User: The target is a calcineurin-like phosphoesterase domain-containing protein from Gammaproteobacteria.

Target sequence: MNSQSRHEGSLVITGIETTPFHELPYRTSGARQPQRCRLSFHRAFANGIPPGIRSLVFVSDLQGREIGGANRLLGEVVADELNTLVETGQTPRPDAIFVCGDRYDYPDCHKRGGSGPVDAVFEAFTKAALRVVGVLGNHDELTDPQRLSNAVDLLDGDVVEDVYGLTVGGVSGIVGDPHRSQRRSAESFLQVTESVTDKKPDILLLHQGPTDPSRPDRRGDHDLELSLRSGFEGLTVFGHTRWEEPWLIPMGEGQVLNVDGRVVVVVPNQDTGEQEQDERSSKA

Starting minibinder: MSRRDDWKGLAYQDDEGDWYLFQTRDKDEIRAMIRRLRGANVFYFQSPTPLVSAPIQRLNEEALREARAAAKRDLEEARRRQRRRRR

Model: All structures and binding outcomes here are computed, not measured.

User: What does R79E do to the binder?

Model: It is predicted to strengthen binding and becomes the current lead. In helix 2, Arg79 only grazes target Ser214 and Pro250, and Glu79 just Pro250. The benefit may be indirect: binder Arg31 gains a salt bridge to target Glu194, while binder Arg81 and Gln82 gain hydrogen bonds to the target's Gly252 backbone and Gln255, respectively.

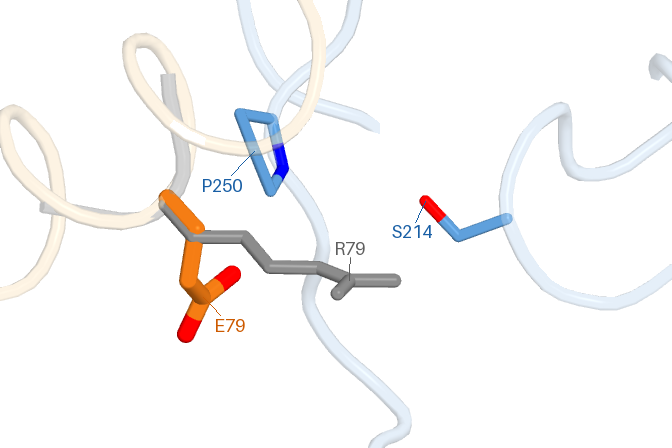
R79E, with the old side chain gray, the new one orange, and target Ser214 and Pro250 blue. Only one of the repeated predictions is pictured each time, with dashes for its possible hydrogen bonds; some don't hold up in repeat predictions, and the text doesn't count them.

User: And R3Y/Y44L?

Model: This mutant scores far below the current lead. In strand 3, Leu44 keeps Tyr44's contacts with target Arg229 and Ser230, while loop residue 3 stops brushing target Glu253. Binder Lys8 and Ile30 lose contacts with target Ser230, and Leu10 with target Leu226. Tyr44 may support this surrounding patch, but neither replacement is isolated.

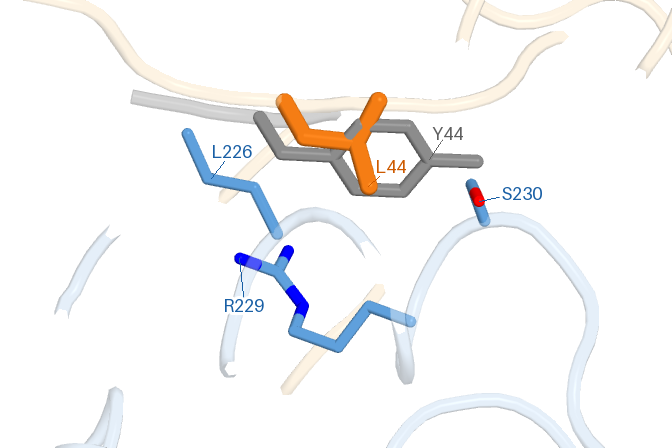
Y44L beside target Leu226, Arg229 and Ser230.

User: What about R38S?

Model: It is expected to enhance affinity and is carried forward. Loop residue Arg38 lies against target Ala186, Glu187 and Asp223, forming a salt bridge with Glu187. Ser38 instead hydrogen-bonds to Asp223, which may favor a short donor. Binder Lys8, Lys27 and Arg31 also gain contacts with target Ser230, Asp198 and Thr197, respectively.

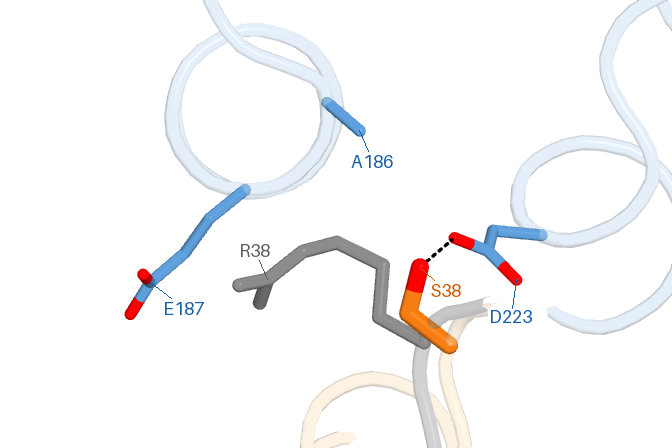
R38S near target Ala186, Glu187 and Asp223.

User: How does R31K/A40K fare?

Model: It outperforms the current lead in silico, so both replacements stay. In helix 1, Lys31 retains arginine's packing against target Glu194 and salt bridge to Asp198, but drops the hydrogen bond to Thr197. Loop residue 40 has no stable target contact either way, and the contacts just gained by binder Lys8 and Lys27 disappear. These changes do not explain the improvement.

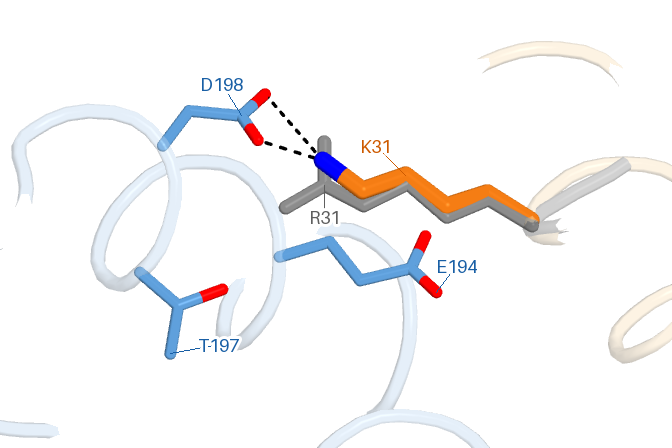
R31K with target Glu194, Thr197 and Asp198.

User: What happens with Y44K/R87E?

Model: The mutant is predicted to bind much more weakly. It cannot be placed reliably, so its contacts are unknown. Binder Tyr44 rests against target Arg229 and Ser230, whereas terminal Arg87 has no lasting partner. Trading an aromatic ring for a positive charge beside Arg229 is a plausible but unproven cause.

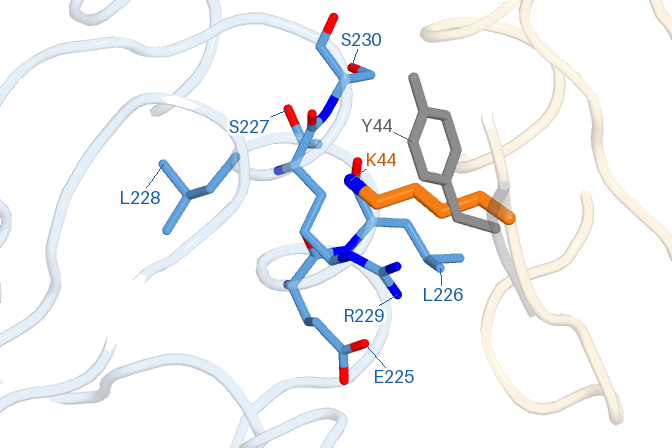
Y44K laid onto the current lead's pose, beside target Glu225 through Ser230.

User: And R35W/A78L?

Model: It scores below the current lead. In helix 1, Arg35 contacts target Leu190 and Gln191 and pairs with Glu194; Trp35 lies against Glu187 and Leu190 without that salt bridge. In helix 2, Leu78 adds target Gly252 to alanine's Pro250 contact. Binder Asp74 gains a salt bridge to target Arg229, but Ile34 loses target Asp223 and Ser227. The losses may outweigh the gains, with either replacement responsible.

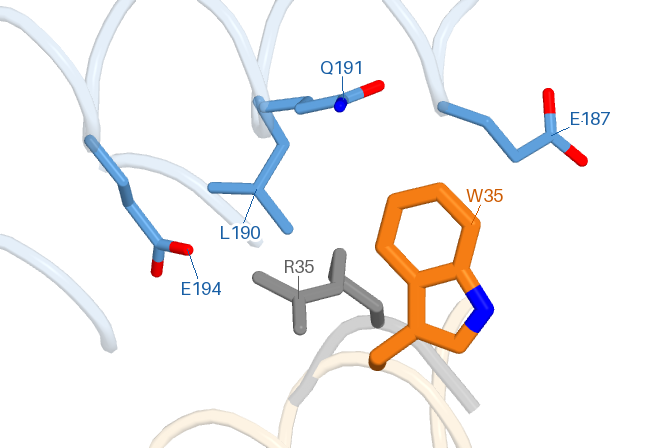
R35W among target Glu187, Leu190, Gln191 and Glu194.

User: What does L75E do?

Model: It is expected to reduce affinity sharply. Leu75, in helix 2, sits against target Pro213, whereas Glu75 merely skims Pro213 and Ser214. Proline's nonpolar ring probably suits leucine much better than a carboxylate, which is costly to remove from water.

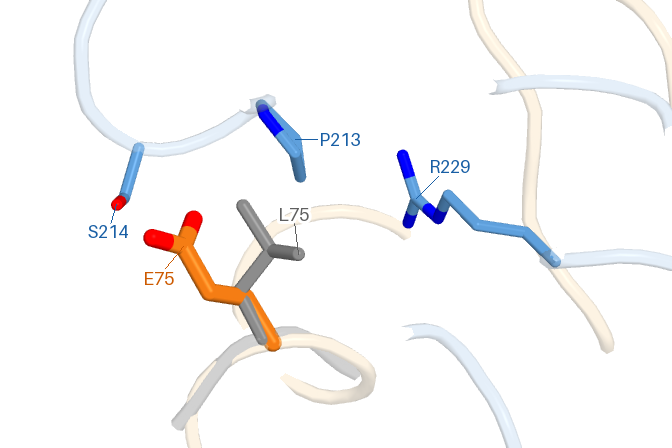
L75E near target Pro213, Ser214 and Arg229.

User: How about K8R?

Model: Predicted binding is essentially unchanged, and Lys8 stays. From strand 1, either residue hydrogen-bonds to the backbone of target Ser230, so both donors seem adequate.

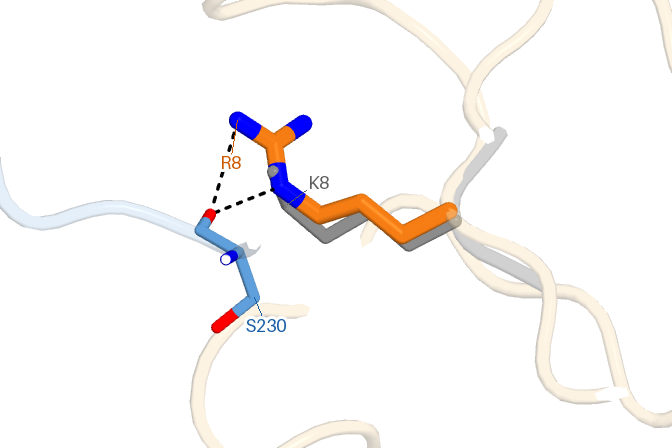
K8R beside target Ser230.

User: And E79Q?

Model: It scores about level with the current lead and is not adopted. Binder Glu79 by now rests against target Pro250, while Gln79 only brushes Ser214 and Pro250. The earlier R79E gain may therefore owe more to removing arginine than to adding negative charge.

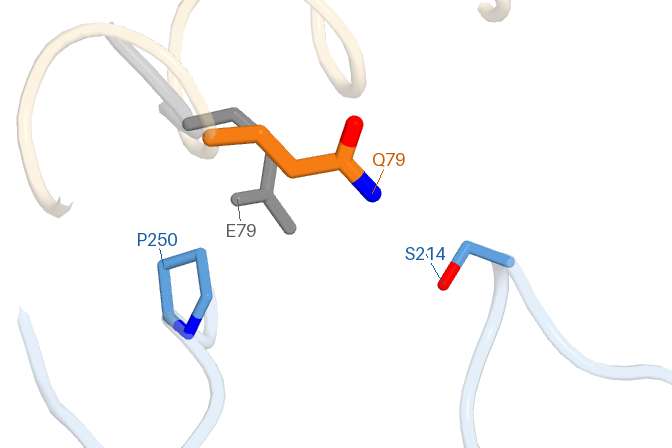
E79Q with target Ser214 and Pro250.

User: What comes of I30Y/R35Y?

Model: This pair is predicted to weaken binding greatly, and no dependable bound structure emerges. In helix 1 of the current lead, Ile30 fits against target Ser230 and Arg35 pairs with target Glu194. Tyrosine could crowd the former site and cannot form the latter salt bridge, but the effects cannot be separated.

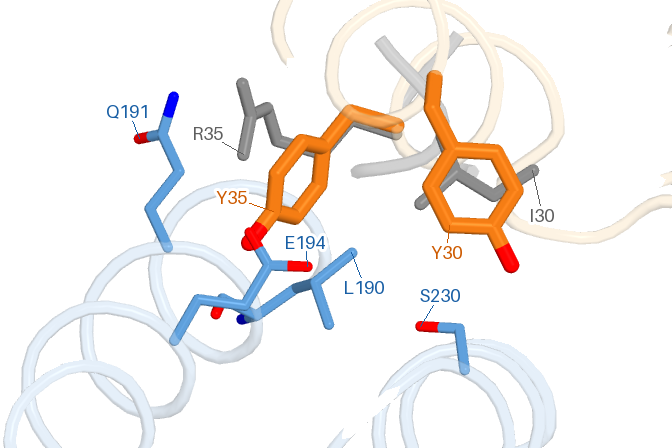
I30Y/R35Y laid onto the current lead's pose, with target Leu190, Gln191, Glu194 and Ser230.

User: What about W7Y?

Model: Expected affinity stays about the same, so Trp7 remains. Neither aromatic residue in strand 1 consistently reaches the target. Binder Arg3 gains a salt bridge to target Glu253, and Lys8 gains packing against target Ser230, without evident benefit.

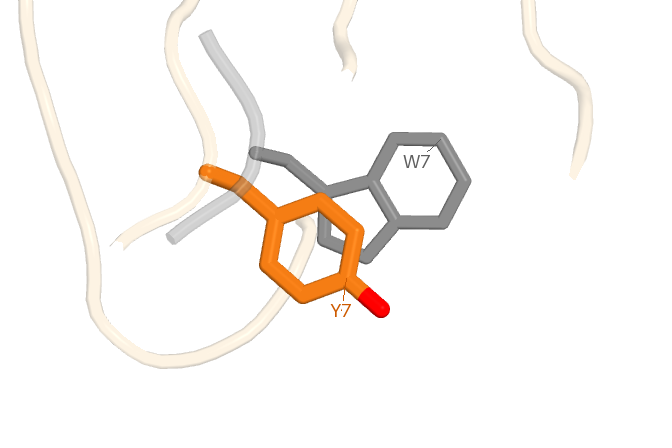
W7Y, with no target residue close enough to draw.

User: How does R86Y do?

Model: It performs on a par with the current lead in silico and is not kept. At the end of helix 2, Tyr86 preserves arginine's contact with target Thr14 and also reaches Leu248, but that extra packing appears to add little.

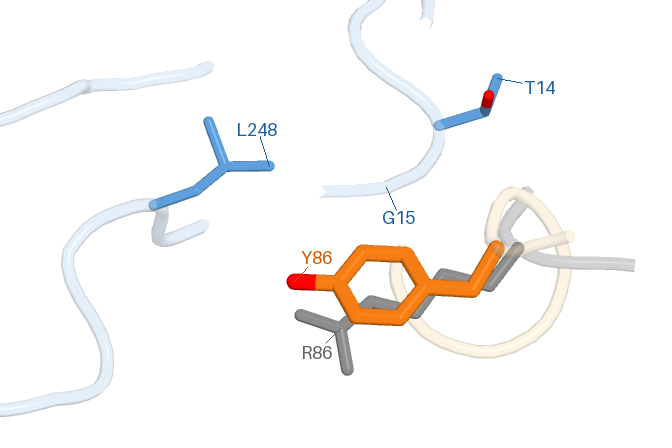
R86Y near target Thr14, Gly15 and Leu248.

User: And R86K?

Model: The mutant is predicted to bind about as tightly, leaving Arg86 in place. The shorter lysine makes only glancing contact with target Thr14, suggesting that arginine's packing there is dispensable.

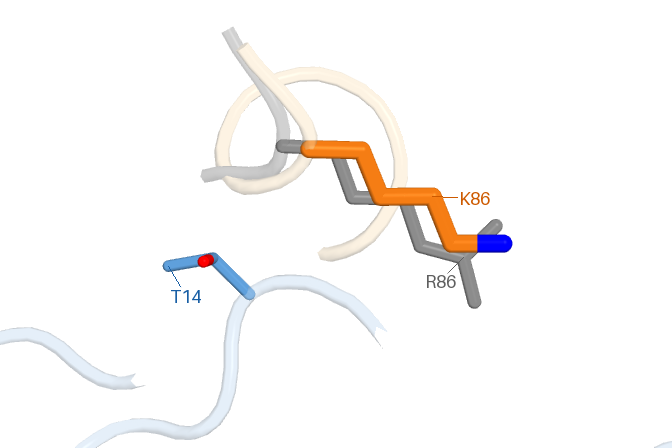
R86K beside target Thr14.

User: What happens with S38N/V42H?

Model: It underperforms badly in silico, with no trustworthy placement on the target. In the current lead, Ser38 hydrogen-bonds to target Asp223, while Val42 in strand 3 lies against target Leu226 and makes a backbone hydrogen bond to His222. A larger, polar histidine may fit poorly there, though asparagine could also disturb the Asp223 contact.

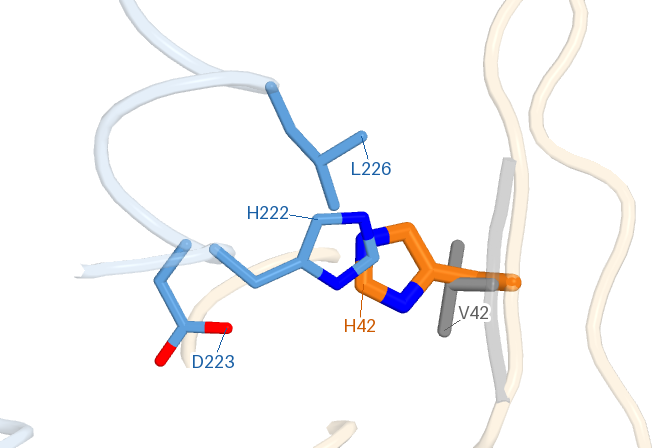
V42H laid onto the current lead's pose, with target His222, Asp223 and Leu226.

User: How about R87I?

Model: Predicted affinity hardly moves, and the current lead stands. Neither arginine nor isoleucine at the binder's terminus holds a target contact, which probably explains the indifference.

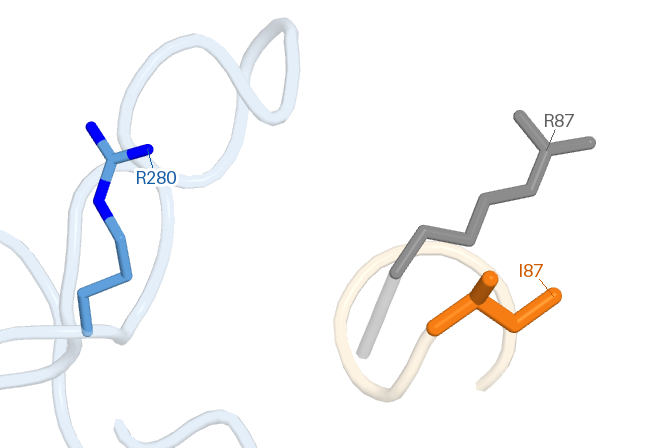
R87I with target Arg280.

User: Which design is best overall?

Model: The one carrying R31K/R38S/A40K/R79E, which is predicted to bind far more tightly than the starting minibinder.

Its sequence: MSRRDDWKGLAYQDDEGDWYLFQTRDKDEIKAMIRRLSGKNVFYFQSPTPLVSAPIQRLNEEALREARAAAKRDLEEAERRQRRRRR

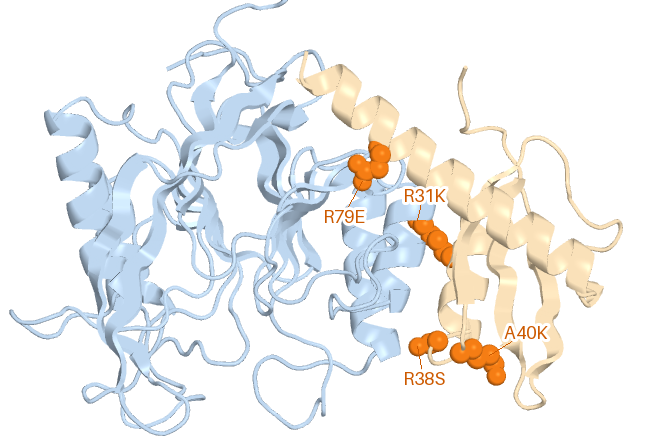
The final complex, with the target pale blue, the binder pale orange, and side chains that differ from the start as orange spheres.

User: What does this target want from a binder?

Model: The predictions favor nonpolar packing bordered by well-matched polar contacts. The clearest case is binder Leu75 against target Pro213. Binder Leu10, Ile34 and Val42 cover target Leu226, while Ile30 and aromatic Tyr44 meet target Ser230. Leu10 and Ile34 are never varied, and evidence for the other three comes from paired replacements.

Around that packing, they favor positive side chains at binder positions 31 and 35, facing target Asp198 and Glu194, and a small hydrogen-bond donor at 38, facing target Asp223. On the binder, position 8 accepts lysine or arginine, position 79 prefers glutamate or glutamine to arginine, and positions 7, 86 and 87 tolerate the replacements tried.

The predictions argue against a negative charge at binder position 75 and, less certainly, against leucine or lysine at 44, aromatic rings at 30, 35 or 42, and extra bulk at 78.